The target is a phosphodiester glycosidase domain-containing protein from Herpetosiphon, and the sequence used here may be just one of its domains. The binding site is made mostly of loops and strands, with a mix of hydrophobic, polar and charged residues.

Target sequence: MSCSRSDMQEVLKPSGTSTPIIAPNSAEPTTVDNQWQRLEPGLEFREIGYDVTNVQVLRIDPAYFRLRIGYDVASPGRVSEWAAALKPVAVINGGYFDPQGRATALTIFDGVVNGTSYDGFGGMLAVDSADAWSLRSLREQPYDSSELLNQALQSAPMLVVHGAAIEQPNDDGDKARRSVIALDQAGRLLIIVCSWPSFTLTELSQWLVQQNLAIDAALNLDGGSSTGLVVSSESRSFKLDSLVRVPQVLLIERK

The starting design was a 63-residue minibinder: MKVKRAHITDEGIFVVIYEDGSSVEFDEDANIENDEFIATKYDKDGEELDKRFIDLEELEKYL

Predicted starting complex, target first:
């Protein structure tokens, strides 16, 4: 028997009275593998159990959505604050940043180039001038400043390249909250978050290719306290907020 | 204490359930001050044991 605080949550909603509560036996299996739930055309959601928690997966069709980078060193926000200000369909935290809040690598937002590309490692999510999405290893194909990109975000490490998990030589064994972006073999974007510290980077890389997600490329984003995802769709809204303010996010907008 | 399950509600409340049936919830409010969270502890029967503000450093000890 689990007396949950569901009554506490319901009391916070204007719905009336409550009593203490419960969840069950509730040792609900850590191996939940829900089917894809369609949230709206081109947007699907799935939860997959791992360890003591669930991993949230959002799948986004480029025919219905566009990507935009949010970047603001002077006014960083929690992911929920970015969501409230810009009202995207979804927003996830971005790559790493230094103590002054500057992205550690190249950022392009609305054609404005900031910073310097990683060299010889890491990956880049990009939107070109024709609104086509790509995610690539920078070791395989470095950034070239002659590329005409509307949006770009860089981070590290690549977790999956050409459908295969990648060795993680710098994995220190740390388990952390994780944020991942990926492209599947059909060119859809996957946003993958785990808000409980269940994964090392090696475990995450290997896990991603075992979930029937058809991932072609996957890129690790800043994690730990930076991990956050907010979704505001037609059929469902939810918030997995970052614990700190972040200066960079990836925004998912309806076309 | 050993964690049995951890999840986040649609409203953004972190819920950690321990093997003994007790739990803690961490509430994040977009309007609260930076680095503050509300931690609420419950016993195995769902009775509130404690509710207080904590900072990020203390929250990270639960993760």
């Amino acid at each position: 028997m689990s007396c949950s605080r569901s009554d506490m949550q319901e009391v916070l909603k204007p719905s009336g009275t409550s009593t203490p509560i419960i969840a069950p036996n509730s040792a609900e299996p850590t191996t939940v593998d829900n089917q894809w739930q369609r949230l709206e055309p081109g947007l699907e959601f799935r939860e997959i159990g791992y360890d003591v928690t669930n991993v949230q997966v959002l799948r986004i069709d480029p025919a219905y959505f566009r990507l935009r980078i949010g970047y603001d060193v002077a006014s960083p926000g929690r992911v929920s604050e970015w969501a409230a200000a810009l009202k995207p369909v979804a927003v996830i935290n971005g790559g790493y940043f230094d103590p002054q809040g500057r992205a550690t690598a190249l950022t392009i937002f609305d054609g404005v180039v900031n910073g310097t590309s990683y060299d010889g490692f890491g990956g880049m999510l990009a939107v070109d001038s024709a609104d086509a999405w790509s995610l690539r290893s920078l070791r395989e194909q470095p950034y070239d400043s002659s590329e005409l990109l509307n949006q770009a975000l860089q981070s590290a490490p690549m977790l999956v390249v050409h459908g295969a998990a990648i060795e993680q030589p710098n994995d220190d064994g740390d388990k952390a909250r994780r944020s991942v972006i990926a492209l599947d073999q059909a060119g859809r974007l996957l946003i993958i978050v785990c808000s409980w510290p269940s994964f090392t980077l090696t475990e995450l890389s290997q896990w991603l290719v075992q979930q029937n997600l058809a991932i072609d490329a996957a890129l690790n984003l800043d994690g730990g306290s930076s991990t956050g995802l907010v979704v505001s769709s037609e059929s469902r809204s939810f918030k997995l907020d970052s614990l700190v303010r972040v200066p960079q996010v990836l925004l998912i907008e309806r076309k | 204490m050993k964690v049995k399950r951890a999840h986040i509600t649609d409203e953004g409340i972190f819920v950690v359930i321990y093997e003994d049936g007790s739990s803690v919830e961490f509430d994040e409010d977009a309007n609260i001050e930076n680095d503050e969270f509300i931690a609420t502890k419950y016993d195995k029967d769902g009775e509130e044991l404690d509710k207080r503000f904590i900072d990020l450093e203390e929250l990270e000890k639960y993760l």

Nothing here was measured: the structures were computed, and the effect of each mutation was inferred from how a model rated the predicted interface. Each variant was built on the best design so far, the incumbent, and compared with it.

The first variant, H7Y in the binder's first strand, was predicted to strengthen binding. His7 had no stable partner on the target. Tyr7 lay against target Ala27 and Glu28 and hydrogen-bonded to the backbone of Ser26 and Glu28. The binder also repositioned, bringing its Arg5 to target Val52 and Thr53. A ring tipped with a hydroxyl probably suits this target loop, which offers both a surface to cover and exposed backbone. H7Y was kept.

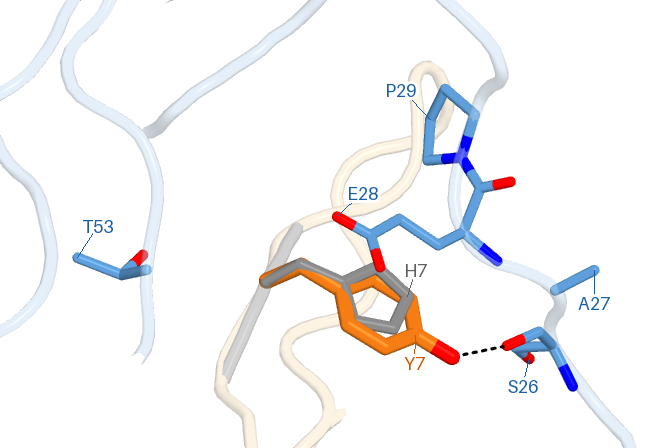
H7Y beside target Ser26, Ala27 and Glu28, with the old side chain in gray, the new one in orange and target residues in blue. Here and below, any dashes link polar atoms that lie close in one sampled model; the text follows the consensus of the predictions, so the two can differ.

With A6G and Y7L together, computed binding went down sharply. Gly6 preserved the hydrogen bonds to target Val52 and Thr53, but lacked the methyl group that had touched Trp196. Leu7, whose side chain cannot hydrogen-bond, met target Ile22 instead of the tyrosine's partners. The binder moved, and its Arg5 lost a salt bridge to target Glu28. Either mutation could be responsible, and both were dropped.

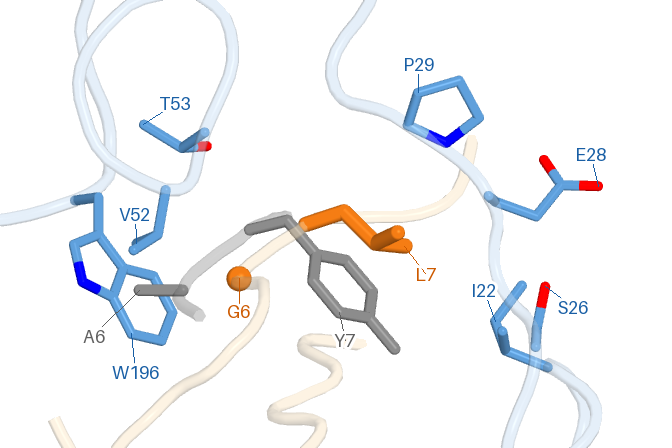
A6G and Y7L with target Ile22, Ser26, Glu28, Val52 and Trp196.

Y7W alone was expected to reduce affinity. In a shifted pose, the larger ring covered target Ala27, Glu28 and Pro29 but made neither of the tyrosine's hydrogen bonds to the backbone. Aromatic surface by itself apparently could not replace those polar contacts, so Tyr7 stayed.

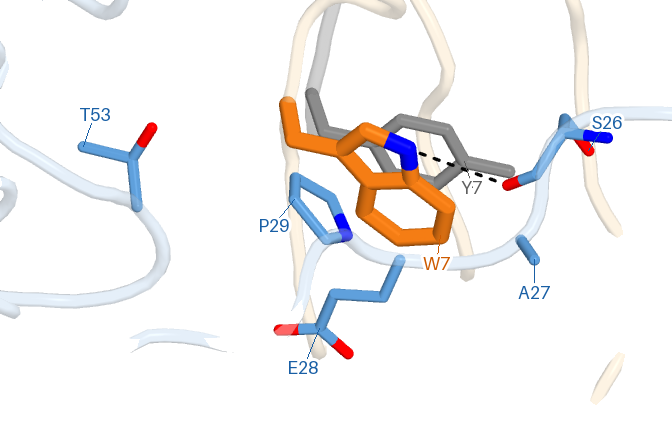
Y7W along the target loop from Ser26 to Pro29.

Predicted affinity decreased steeply with T9L and D10F, at the end of the first strand and in the following loop. Binder Asp10 had formed a salt bridge with target Arg236, shared a backbone hydrogen bond with Lys239, and touched Pro29 and Phe238. Phe10 found no lasting contact. Leu9 only grazed target Ala27, whereas Thr9 had rested on Ser26, and the binder slid. Two greasy side chains seem a poor match for this partly polar spot, and the pair was discarded.

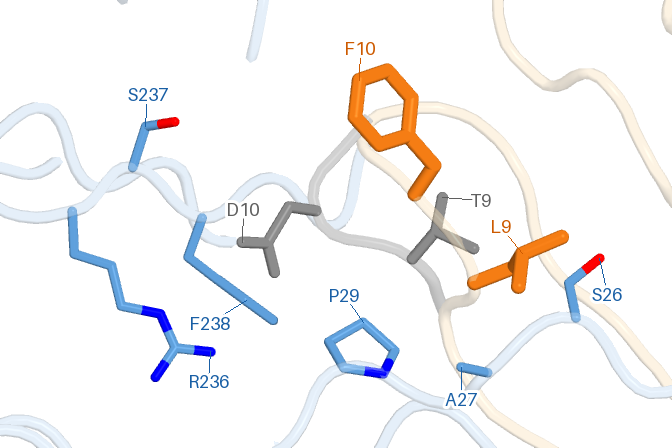
T9L and D10F with target Ser26, Ala27, Pro29, Arg236 and Phe238.

Combining R5Y in the first strand with F14V in the second was predicted to diminish binding greatly. Besides its salt bridge to target Glu28, binder Arg5 had hydrogen-bonded to Asn54 and the backbone of Val52 and Thr53. Tyr5 traded this network for packing against target Pro29 and Thr31. The small Val14 hardly reached target Trp196, which Phe14 had leaned on, and as the binder moved, its Tyr7 lost contacts too. The incumbent stood.

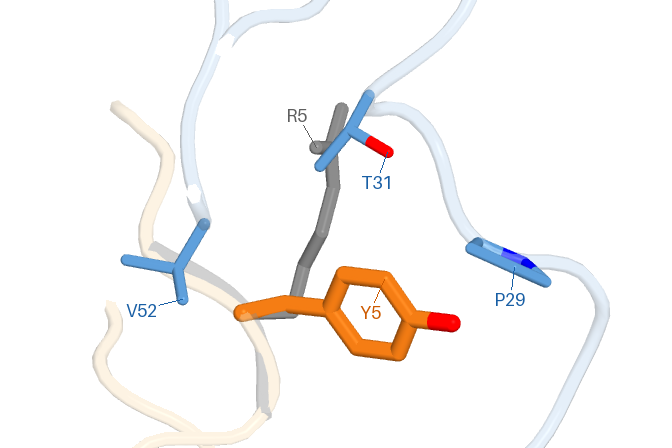
R5Y with target Pro29, Thr31 and Val52, the old binder overlaid on the new pose.

When R5Y was paired with the loop mutation D45S, computed binding again fell a long way. Tyr5 touched only target Pro29, and binder Tyr7 again lost contacts with the loop. Position 45 merely brushed the area around target Ile22, before and after. Losing arginine's charge and hydrogen bonds is the likeliest common cause of these two drops, although R5Y was never tested alone. Neither mutation was retained.

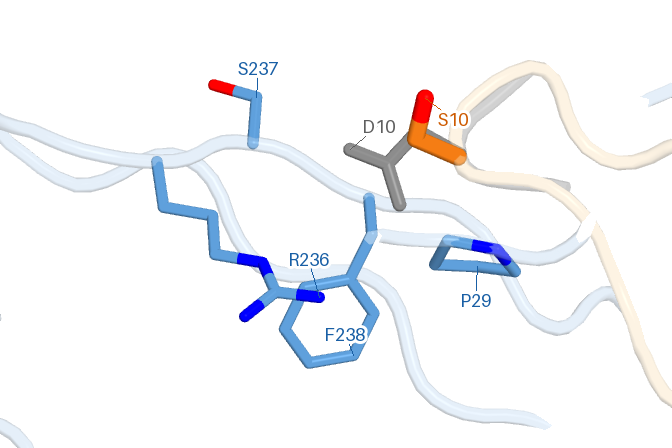
D10S with target Pro29, Arg236, Ser237 and Phe238.



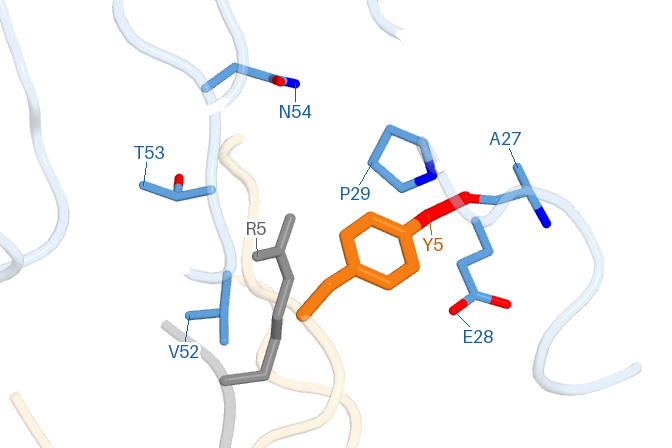
R5Y with target Glu28, Pro29, Val52, Thr53 and Asn54.

Between those two R5Y variants came D10S alone, which was predicted to weaken binding and was also set aside. Serine barely reached target Pro29 and gave up the Arg236 salt bridge, the Phe238 contact and the backbone bond to Lys239. Being small and polar was not enough, which suggests that the negative charge helps hold this binder loop in place.

E28Y in a binder loop, together with L56F in the helix, was expected to reduce affinity. Binder Glu28 had sat near the like-charged target Asp241, whereas Tyr28 lay against Asp241 and Leu243. Phe56 kept leucine's contact with target Leu243 and added Ser225 and Val244. These local gains do not explain the decline, though the bulkier rings may have disturbed the fit elsewhere, since binder Asp10 lost its packing with target Pro29 and Phe238. Both were dropped.

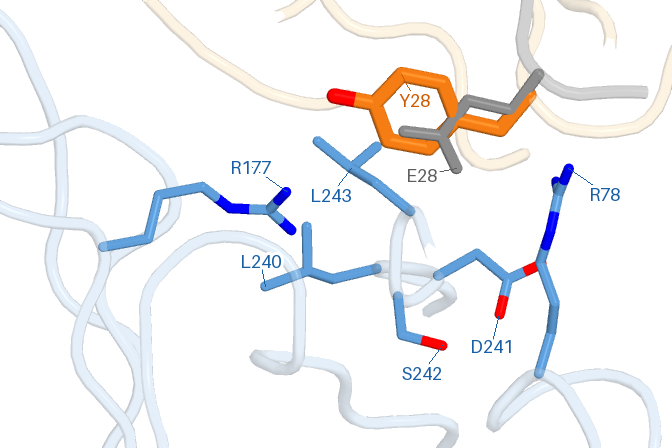
E28Y with target Arg78, Asp241 and Leu243.

D35E, in the fourth strand, left predicted affinity about the same. Asp35 had only skimmed target Arg78 and Leu243, while the longer glutamate reached a salt bridge with Arg245. Nearby, binder Glu28 gained salt bridges and binder Asp29 lost one to target Lys239. Rearranging surface charges apparently brought no net benefit, and the mutation was not kept.

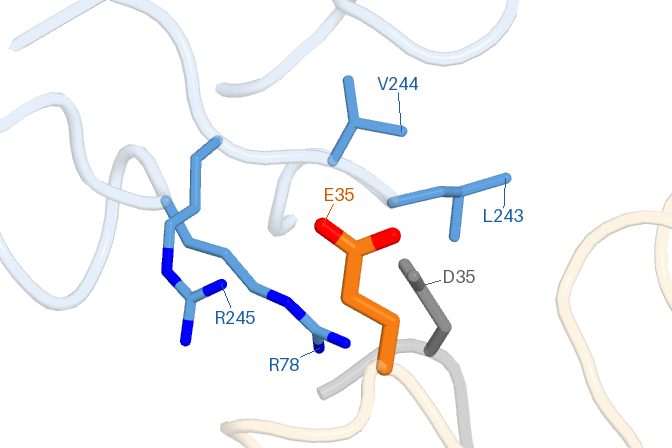
D35E with target Arg78, Leu243 and Arg245.

Computed binding went up with I38L, also in the fourth strand. Neither isoleucine nor leucine made a stable contact with the target, so direct contacts cannot explain it. Binder Asp29 did settle against target Lys239 and Asp241, while binder Tyr42 left Asn25, perhaps reflecting an adjustment within the binder's fold. This variant became the incumbent.

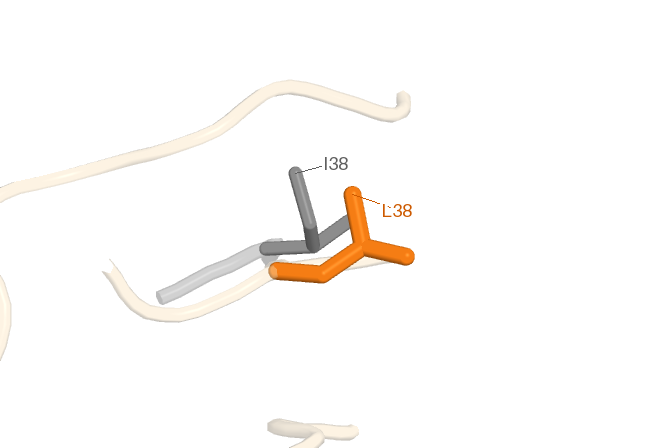
I38L, with no target residue near enough to be drawn.

Shortening the binder's loop acid with E28D made little difference to computed binding. Glu28 had been hydrogen-bonded to target Arg78 and Asp241 and had touched Leu243. Asp28 instead formed a salt bridge with target Lys239, but sat close to the negative Asp241. The gains and losses may have cancelled, and the incumbent remained.

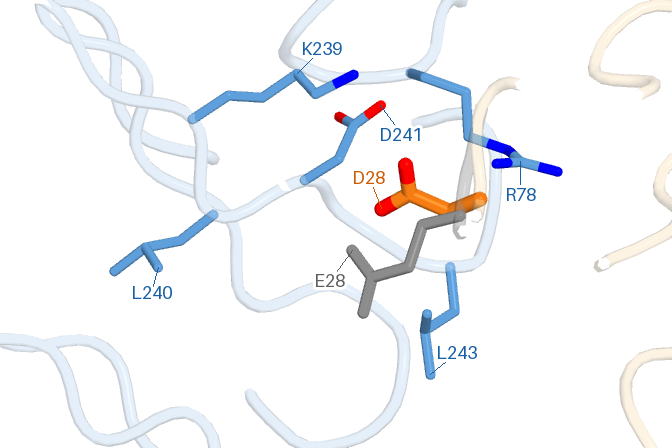
E28D with target Arg78, Lys239, Asp241 and Leu243.

S23H, in the third strand, was likewise predicted to leave binding essentially unchanged. Ser23 had only brushed target Asn25, and histidine found no steady partner, as might be expected at the rim of an interface. It was not carried forward.

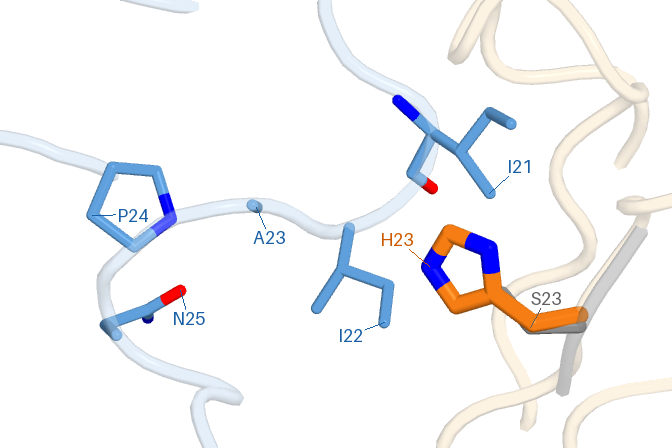
S23H beside the target stretch from Ile21 to Asn25.

The pair I8V and E28L was predicted to boost binding. In the first strand, Val8 kept isoleucine's contact with target Leu240 and added Phe238, which binder Asp10 no longer touched. Leu28 retained the backbone hydrogen bond to target Arg78 and the packing against Leu243, while removing a negative charge near Asp241. A closer hydrophobic fit and less repulsion are both plausible, but the mutations' contributions cannot be separated. Both joined the incumbent.

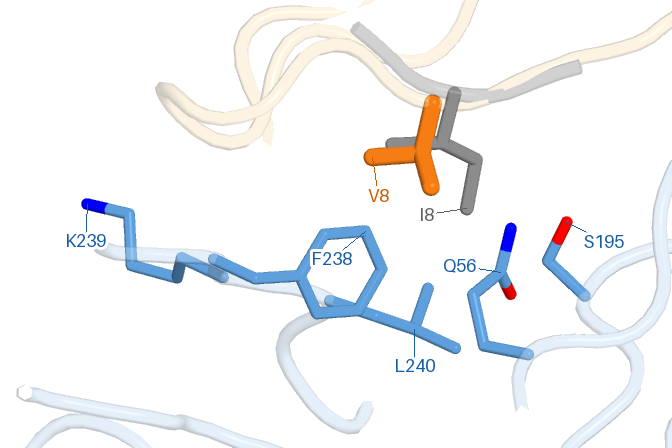
I8V with target Ser195, Phe238 and Leu240.

With V16F in the second strand, predicted affinity held roughly steady. Both side chains rested on target Trp196. The new ring seemed to displace a neighbor, since binder Phe14 left Trp196 for target Leu240, and binder Val3 also lost target Val52. Val16 stayed.

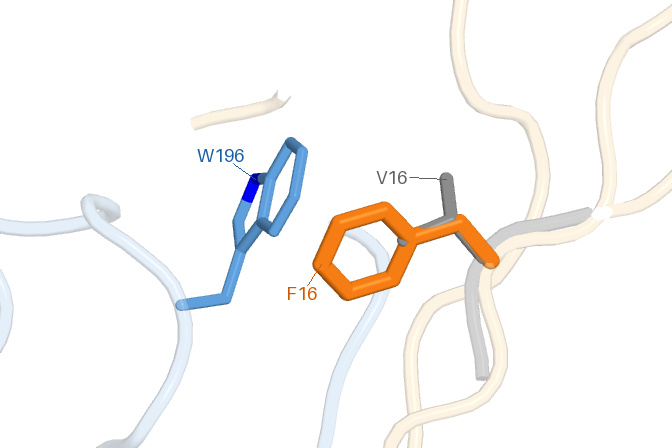
V16F next to target Trp196.

A6Q with Y7N produced no clear change in computed binding. Gln6 kept the backbone bond to target Val52 and the contact with Trp196, and hydrogen-bonded to Thr53 and Ser195. Asn7 gave up the tyrosine's loop contacts and only grazed target Asn54, while binder Arg5 lost its salt bridge and its bonds to the target backbone. Glutamine may have offset these losses, so the Arg5 and Tyr7 contacts do not appear essential in every setting. The pair was not adopted.

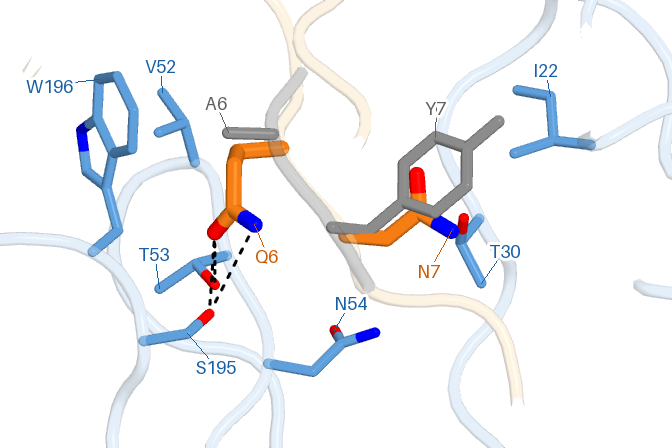
A6Q and Y7N with target Val52, Thr53, Asn54, Ser195 and Trp196.

E25L and L28V together were expected to leave affinity about where it was. In the third strand, Glu25 had touched target Asn25 and hydrogen-bonded to Ser26, whereas Leu25 scarcely reached Ala23 in a shifted pose. Val28 reproduced leucine's contacts with target Arg78 and Leu243. The contacts do not explain why the lost bonds cost so little. The incumbent was retained.

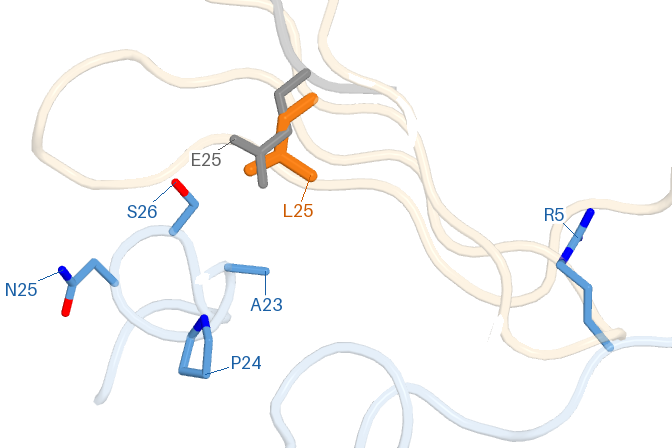
E25L with target Ala23, Asn25 and Ser26.

The best design overall carried H7Y, I8V, E28L and I38L, and was predicted to bind far more strongly than the start, with a confidently modelled interface.

Final sequence: MKVKRAYVTDEGIFVVIYEDGSSVEFDLDANIENDEFLATKYDKDGEELDKRFIDLEELEKYL

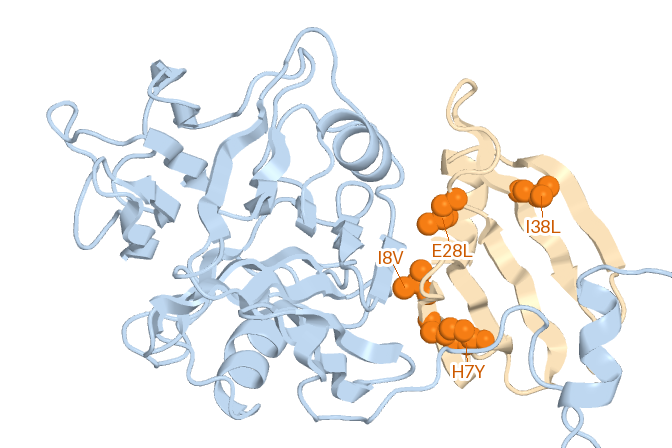
The final complex, with the target in pale blue, the binder in pale orange and side chains that differ from the start as orange spheres.

For this target, the predictions favor a binder whose first strand and following loop carry much of the interface. They favor arginine at position 5, facing target Glu28, and a backbone pairing with target Val52 at position 6, with a side chain that reaches Trp196. Tyrosine is preferred at 7, where it both covers and hydrogen-bonds to the target's Ser26 loop, although Gln6 with Asn7 was comparable. Aspartate belongs at 10, opposite target Arg236.

Around this core, the predictions favor modest hydrophobic side chains: valine at 8 against target Phe238 and Leu240, leucines at 28 and 56 against Leu243, and leucine at 38, away from direct contact. Binder Phe14 and Val16 cover target Trp196, with no gain from enlarging the valine. The predictions argue against removing the acid at 10 or placing tryptophan at 7. On the evidence of paired mutations only, they also disfavor tyrosine at 5, glycine at 6 with leucine at 7, and bulky rings at both 28 and 56.